The target was a bacterial PD(D/E)XK endonuclease domain-containing protein.

Target sequence: MRDTRLEAEGAEFLVLAHLLIEGMEAHKAYTTYPGYDVIALNPSKKRQCRIQVKSRYLTGDRVFGIRNFDCDFVVFAKLNRATPRGASPTGGVRPPELYVLPIDVVHKAKTEAKAMNAYRVRLAKIENADSFLNDWSLIKRFLDMDPS

Starting nanobody, numbered sequentially along the chain: QVQLQESGGGLVQAGGSLRLSCAASGRTSIIAVMGWFRKAPGKEREFVAAIRLSVGTTYYADSVKGRFAFSRDNAKNTVYLQMNSLKPEDTAVYYCVAAVLLNSDMIKESYYDYWGQGTQVTVSS

Here is the predicted structure of the unmutated complex.
Amino acid sequence: MRDTRLEAEGAEFLVLAHLLIEGMEAHKAYTTYPGYDVIALNPSKKRQCRIQVKSRYLTGDRVFGIRNFDCDFVVFAKLNRATPRGASPTGGVRPPELYVLPIDVVHKAKTEAKAMNAYRVRLAKIENADSFLNDWSLIKRFLDMDPS
Amino acid sequence: QVQLQESGGGLVQAGGSLRLSCAASGRTSIIAVMGWFRKAPGKEREFVAAIRLSVGTTYYADSVKGRFAFSRDNAKNTVYLQMNSLKPEDTAVYYCVAAVLLNSDMIKESYYDYWGQGTQVTVSS
Repeated sequence: MRDTRLEAEGAEFLVLAHLLIEGMEAHKAYTTYPGYDVIALNPSKKRQCRIQVKSRYLTGDRVFGIRNFDCDFVVFAKLNRATPRGASPTGGVRPPELYVLPIDVVHKAKTEAKAMNAYRVRLAKIENADSFLNDWSLIKRFLDMDPS
Repeated sequence: QVQLQESGGGLVQAGGSLRLSCAASGRTSIIAVMGWFRKAPGKEREFVAAIRLSVGTTYYADSVKGRFAFSRDNAKNTVYLQMNSLKPEDTAVYYCVAAVLLNSDMIKESYYDYWGQGTQVTVSS
């Protein structure tokens, strides 16, 4: 049986790895603050970027749930693991796909899931959603902004 | 990657009204804020108004507060600026602006990533 804590932790490390490879200082958030999992930093600008990571295990899952919007970005990690049974028409294992979503994009696409006391975000509700795939430059730009 | 097209400018008598329109096209899902700046002869460009699209919060320069009002049509990626009680001092080229990421300082020109070509508003006395 799949342990969802492992896949969530793995998705957070994938995000961290991408940020580091892109040249951004970044860390896992080992704090009591709810709302984000990874923090990226620009020390010379004294800016930080709070990143929430949401993951879905199965190939073809393009929907995630969210309750807390107190962050700057959500990275949606589609892990693209096979279905446990052959019910999915999208089939097999593929490399993970990481969608880098500014928080206002998430706000614009959210719908209420009152039974779950949460919101759902469907990639189909985001116009041109694939343009956010691996667009780590959005986080870089956020970190390079003047604080005002 | 985002294009902004203004319309609705023109000549109007003092006390009259105009409605400016700005249609966004291209990668519009990324836009967090839309707004307006204006440039009058002999003056620097100045902030007029802005709206945070996700939640609808509006911001106005003191000089236009109470006279200008934002509205929007989310289905068309279009914002409108209703300009009432126009004064000769409102004569300017009006620019639609858009920003991709949130920042607290909406009055600065450097905050905005995309600029329209501008539309002339002339208020005669």

All structures and effects described here are model-based predictions, and none was tested experimentally.

In the first step, swapping in T28→I and R52→P was predicted to leave the nanobody a far weaker binder. In the starting design, T28 in CDR1 hydrogen-bonded to target E127, and R52 in CDR2 formed a salt bridge with target D104. The variant could not be placed reliably on the target. Each mutation removed the polar partner of an acidic residue, and proline may also have distorted the backbone. The starting design remained the reference, the best design so far.

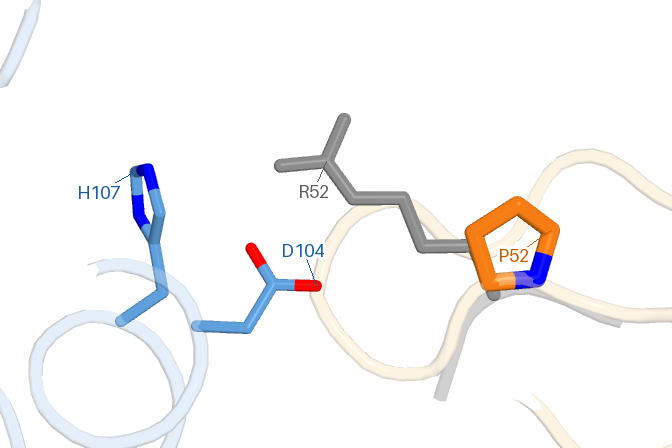
R52→P near target D104 and H107, overlaid on the reference pose, with the old side chain in gray, the new one in orange and target residues in blue. Only one of the repeated predictions is pictured each time, with dashes for its possible hydrogen bonds; a bond that most other predictions lack is treated as absent in the text.

The variant with S29→A and L102→Y showed greatly improved predicted binding. In CDR1, A29 gave up the serine's hydrogen bond to the backbone of target E127, but still lay against that residue, kept its own backbone hydrogen bond to target K108 and gained contact with target F132. A small nonpolar group plausibly suited this aromatic neighbor. In CDR3, L102 had rested against target D104, whereas Y102 only grazed target D104 and M145. Neither mutation was tested alone, and both were carried forward in the new reference.

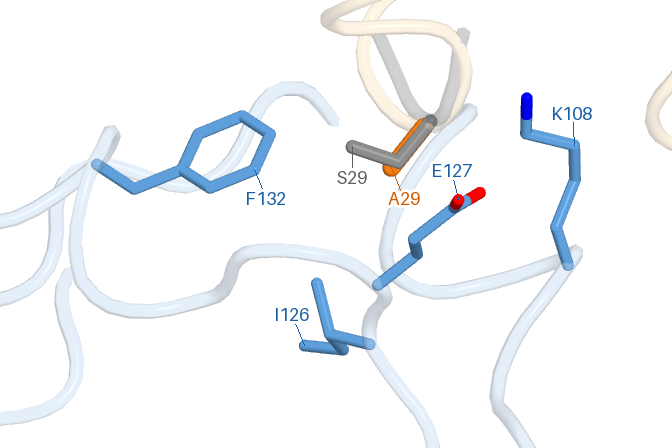
S29→A among target K108, I126, E127 and F132.

For D105→L and K108→I, both in the binder's CDR3, the computed verdict was much reduced binding. D105 had lain against target S148, while L105 met target R47 instead. Binder position 108 had no stable partner before or after. Binder L101 also lost its contact with target M145, suggesting that replacing two charged residues with hydrophobic ones had altered how the loop sat. Neither mutation was kept.

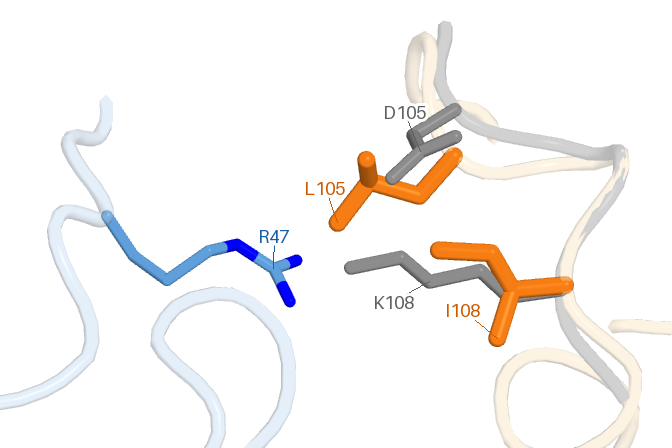
Binder D105→L and K108→I with target R47, the earlier binder overlaid on the new pose.

Grafting V100→I and Y102→F onto the reference improved its modelled grip on the target. Binder V100 had only brushed target R141, and isoleucine, one carbon larger, packed against it, probably using the aliphatic part of the arginine. F102 remained as marginal to target D104 and M145 as the tyrosine had been. The added packing offered the more visible explanation, although a benefit from losing the hydroxyl could not be excluded. Both CDR3 mutations joined A29 in the reference.

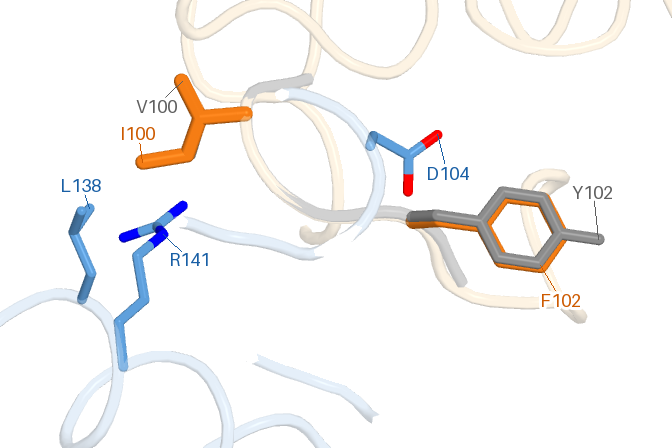
V100→I and Y102→F with target D104, L138 and R141.

Following A29→F and D105→R, the nanobody was predicted to bind more weakly. F29 kept the backbone hydrogen bond to target K108 and extended its packing from target E127 to K108 and I126. However, binder R27 lost its salt bridge to target D135, along with its packing against target S131 and its hydrogen bond to that residue's backbone, perhaps because the ring displaced CDR1. Where D105 had touched target S148, R105 brought a positive charge close to target R47, a likely repulsion. The reference was retained.

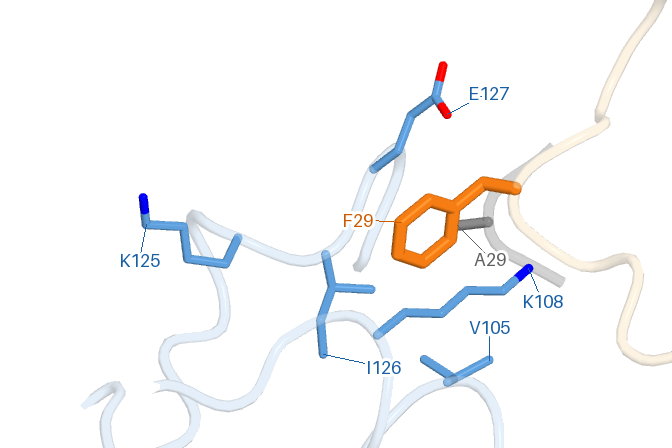
A29→F with target V105, K108, K125, I126 and E127.

Upon G26→A and F102→L, the complex was expected to form far less readily. Binder G26 in CDR1 had only skimmed target E127 and N128, and F102 was similarly peripheral to target D104 and M145, yet the variant yielded no dependable binding geometry. Such light contacts did not explain the loss, which may have reflected a change in loop shape. The pair was discarded.

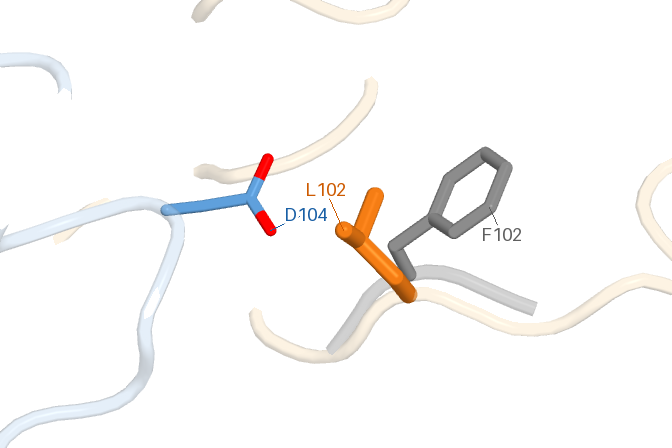
F102→L beside target D104, overlaid on the reference pose.

Introducing L101→R together with F102→L made for a much weaker binder in the predictions. Binder L101 had nestled among target P102, R141, F142 and M145. Arginine would bring a charge into this largely hydrophobic patch, next to another arginine, although no trustworthy complex emerged to show this. Because F102→L had also featured in the preceding loss, R101 could not take all the blame. The reference stood.

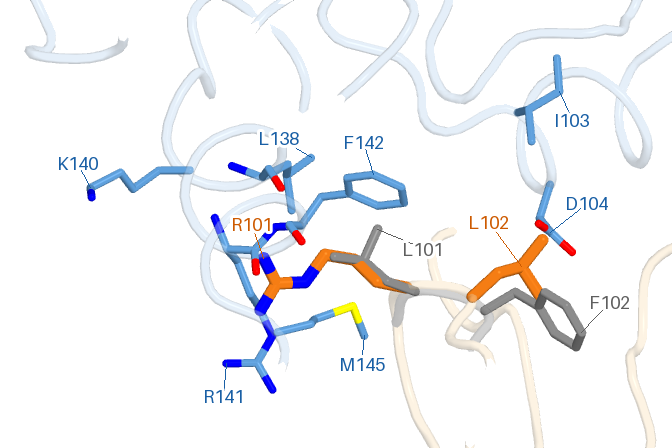
L101→R and F102→L, overlaid on the reference pose, near target residues including D104, R141, F142 and M145.

The variant carrying F102→Y and K108→D showed reduced binding in the model. Binder position 102 stayed at the margin, grazing target D104 and F142 instead of D104 and M145. Binder K108 had lightly touched target D146 and P147, whereas D108 found no lasting partner, and a new contact between binder L101 and target F73 did not compensate. Reversing the charge near target D146 may have removed a weak attraction, though the restored hydroxyl could also have contributed. Both mutations were dropped.

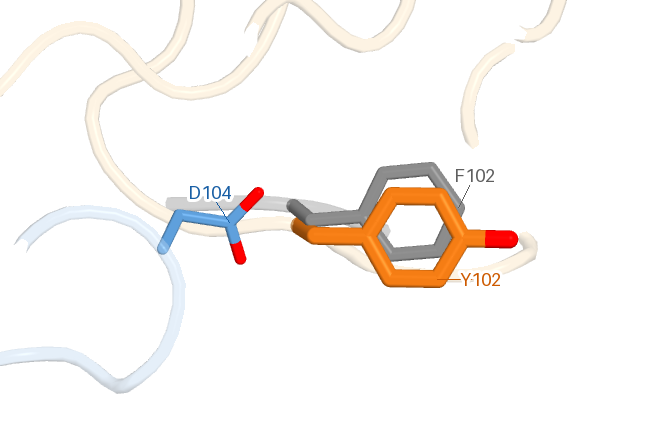
F102→Y beside target D104.

The predicted verdict on A29→T and N103→K was sharply reduced binding. T29 still touched target E127 but lacked the backbone hydrogen bond to target K108. Its neighbors suffered too: R27 lost packing against target S131, T28 its hydrogen bond to target E127, and I30 its contact with target L138. The branched threonine may have fitted CDR1 poorly. In CDR3, K103 exchanged the asparagine's contact with target M145 for contacts with target R47 and F142 and a salt bridge to target D144, at the price of sitting near the like charge of R47. The reference did not change.

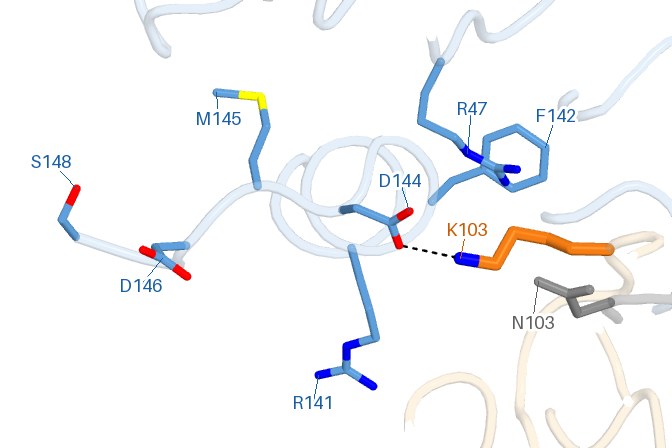
N103→K among target residues including R47, F142, D144 and M145.

Placing T28→S and N103→M on the reference greatly loosened its computed grip. Although serine retained a hydroxyl, S28 lost the hydrogen bond to target E127 and merely brushed target K108. Binder R27 again lost its salt bridge to target D135 and part of its hold on target S131. CDR3, by contrast, gained contacts: M103 reached target R47 and F142 as well as M145, L101 met target F73, and binder D105 and K108 hydrogen-bonded to the backbones of target S148 and P147, respectively. These gains apparently mattered less than the CDR1 network, and the variant was set aside.

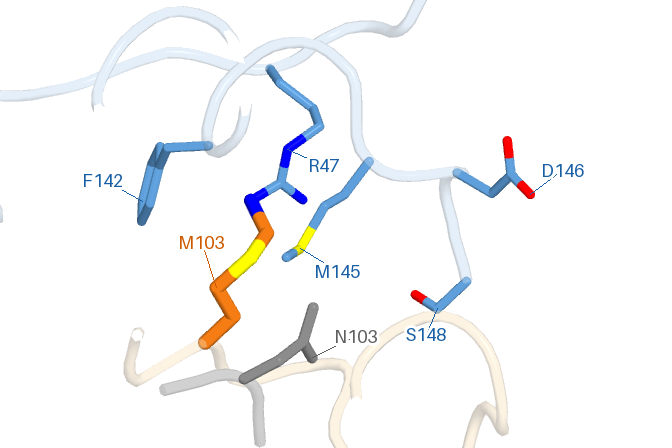
N103→M with target R47, F142, M145, D146 and S148.

After R52→S and D105→Y, the nanobody was expected to bind far more weakly. Serine could not reproduce the salt bridge from R52 to target D104, and tyrosine put a bulky ring where a small acidic residue had met target S148. Without a reliable bound structure, either explanation remained an inference. Neither mutation was retained.

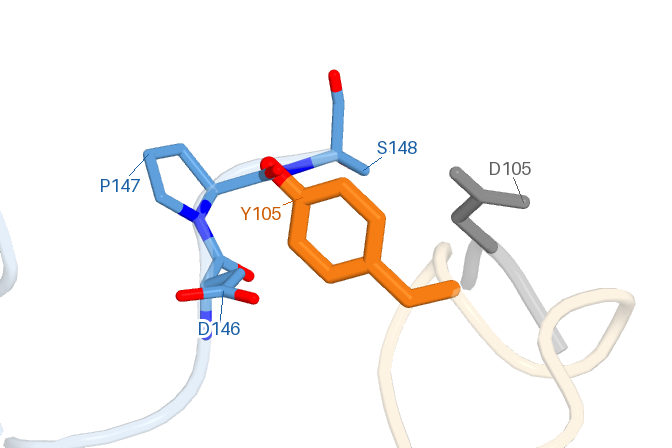
D105→Y near target D146, P147 and S148, overlaid on the reference pose.

With I30→G and S54→D, the complex was predicted to form much less readily. Binder I30 had packed against target F132 and L138, a hydrophobic contact that glycine had no side chain to supply. S54 in CDR2 had touched and hydrogen-bonded to target D104, so an aspartate there would probably have set two negative charges together. No convincing arrangement of the two proteins was found, and the reference was kept.

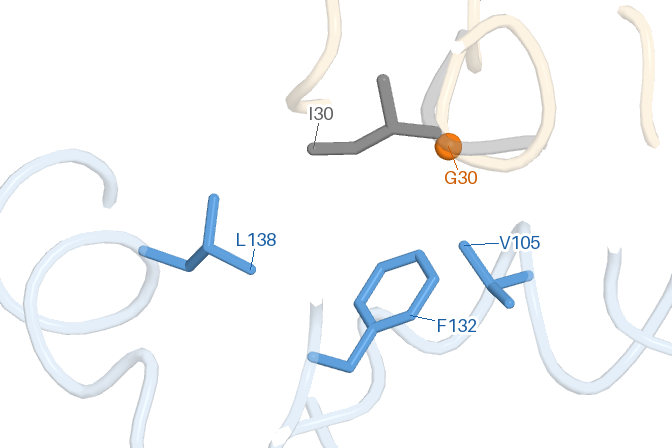
I30→G near target V105, F132 and L138, overlaid on the reference pose.

Swapping in I100→F and N103→S left a far weaker predicted binder. F100 reached target L138 in addition to R141, but neighboring binder L101 traded target P102 for F73, and S103 barely maintained the asparagine's contact with target M145. Since isoleucine had accompanied a gain over valine, position 100 may have had a size optimum that phenylalanine exceeded, although the shorter residue at 103 could equally have been responsible. The pair was not carried forward.

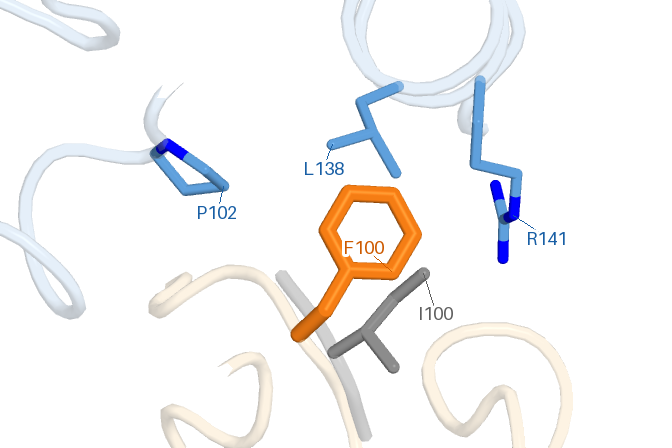
I100→F with target P102, L138 and R141.

The variant combining A29→I and I31→Y showed greatly reduced computed binding. Both binder positions had made backbone hydrogen bonds to target K108, and A29 had also rested on target E127. Such bonds depend on close placement of the main chain, which larger side chains may have prevented. The variant's position on the target was too uncertain to confirm this, and the reference remained.

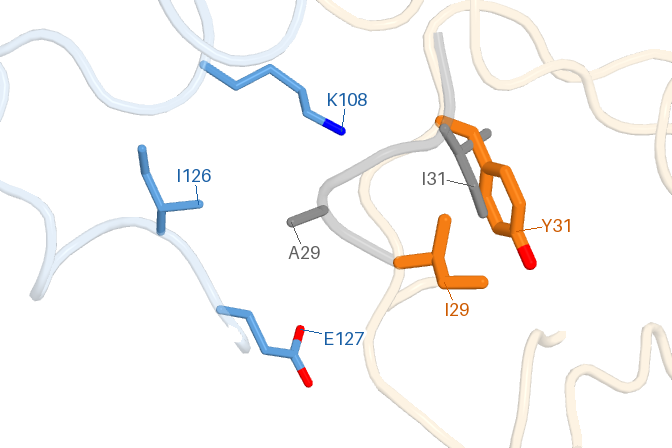
A29→I and I31→Y near target K108, I126 and E127, overlaid on the reference pose.

For R52→D and Y111→G, the modelled verdict was a large reduction in binding. The first mutation turned the salt-bridge partner of target D104 into a like charge, and the second removed a CDR3 ring that had lain against target M145. As with proline and serine at binder position 52, no credible complex was obtained. This pattern suggested a need for the arginine, although each replacement had come with a second mutation. The variant was discarded.

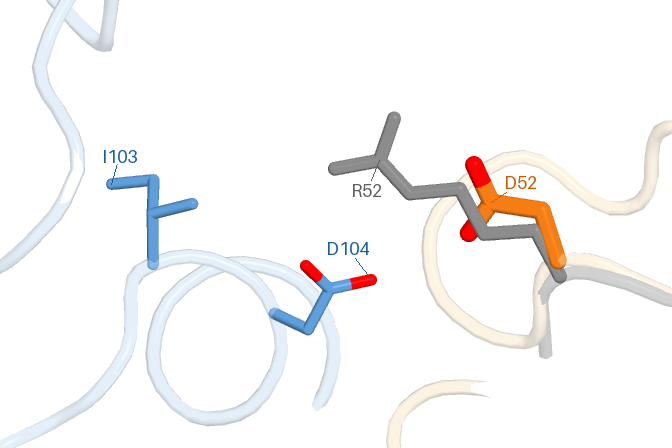
R52→D near target I103 and D104, overlaid on the reference pose.

Grafting G26→H and N103→Y onto the reference severely loosened its predicted grip. Binder G26 had lain at the fringe of target E127 and N128, and N103 against target M145. The variant had no well-defined placement, so crowding by the two rings, or the loss of glycine's backbone freedom, could only be conjectured. Neither mutation was adopted.

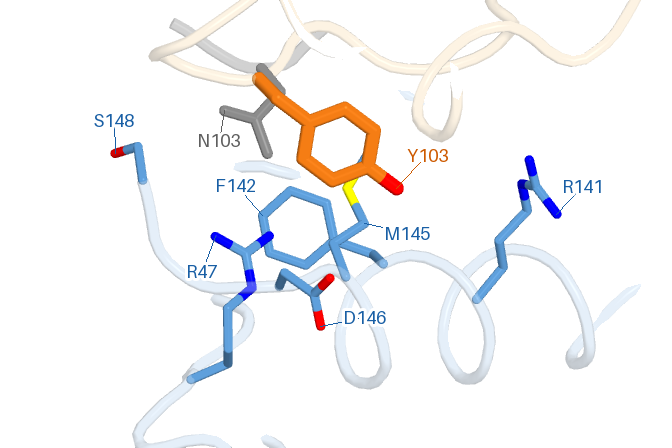
N103→Y, overlaid on the reference pose, near target residues including R47, F142 and M145.

The best design overall was therefore the one from the fourth step, which differed from the start by S29→A, V100→I and L102→F. It was predicted to bind far better than the starting nanobody, with moderate confidence in the modelled interface.

Final sequence: QVQLQESGGGLVQAGGSLRLSCAASGRTAIIAVMGWFRKAPGKEREFVAAIRLSVGTTYYADSVKGRFAFSRDNAKNTVYLQMNSLKPEDTAVYYCVAAILFNSDMIKESYYDYWGQGTQVTVSS

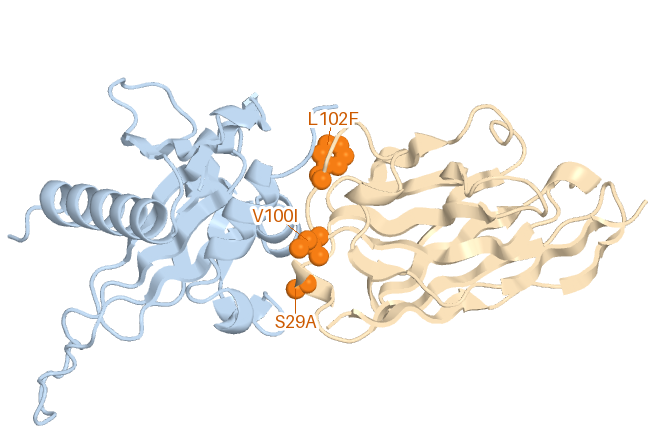
The final complex, with the target in pale blue, the binder in pale orange and the side chains of A29, I100 and F102 as orange spheres.

Taken together, the predictions favored hydrophobic packing flanked by well-matched polar partners. In CDR1, this meant arginine at 27 for target S131 and D135, threonine at 28 for target E127, a small alanine at 29, isoleucine at 30 for target F132 and L138, and a backbone at 29 and 31 within reach of target K108. In CDR2, it meant a positive charge at 52 and a small hydrogen-bond donor at 54, both facing target D104. In CDR3, the preferred design set I100 against target R141, L101 into the patch of target P102, R141, F142 and M145, N103 and Y111 against target M145, and D113 in a salt bridge with target R141. It also held phenylalanine at 102 and the original charges at binder positions 105 and 108.

With the caveat that mutations always came in pairs, the predictions disfavored replacing binder G26 or R52, adding bulk or branching at 29, stripping the side chains at 30 or 111, and placing like charges near target D104, R47 or R141. Extra contacts elsewhere did not improve predicted binding when the CDR1 network was weakened or L101 lost part of its patch.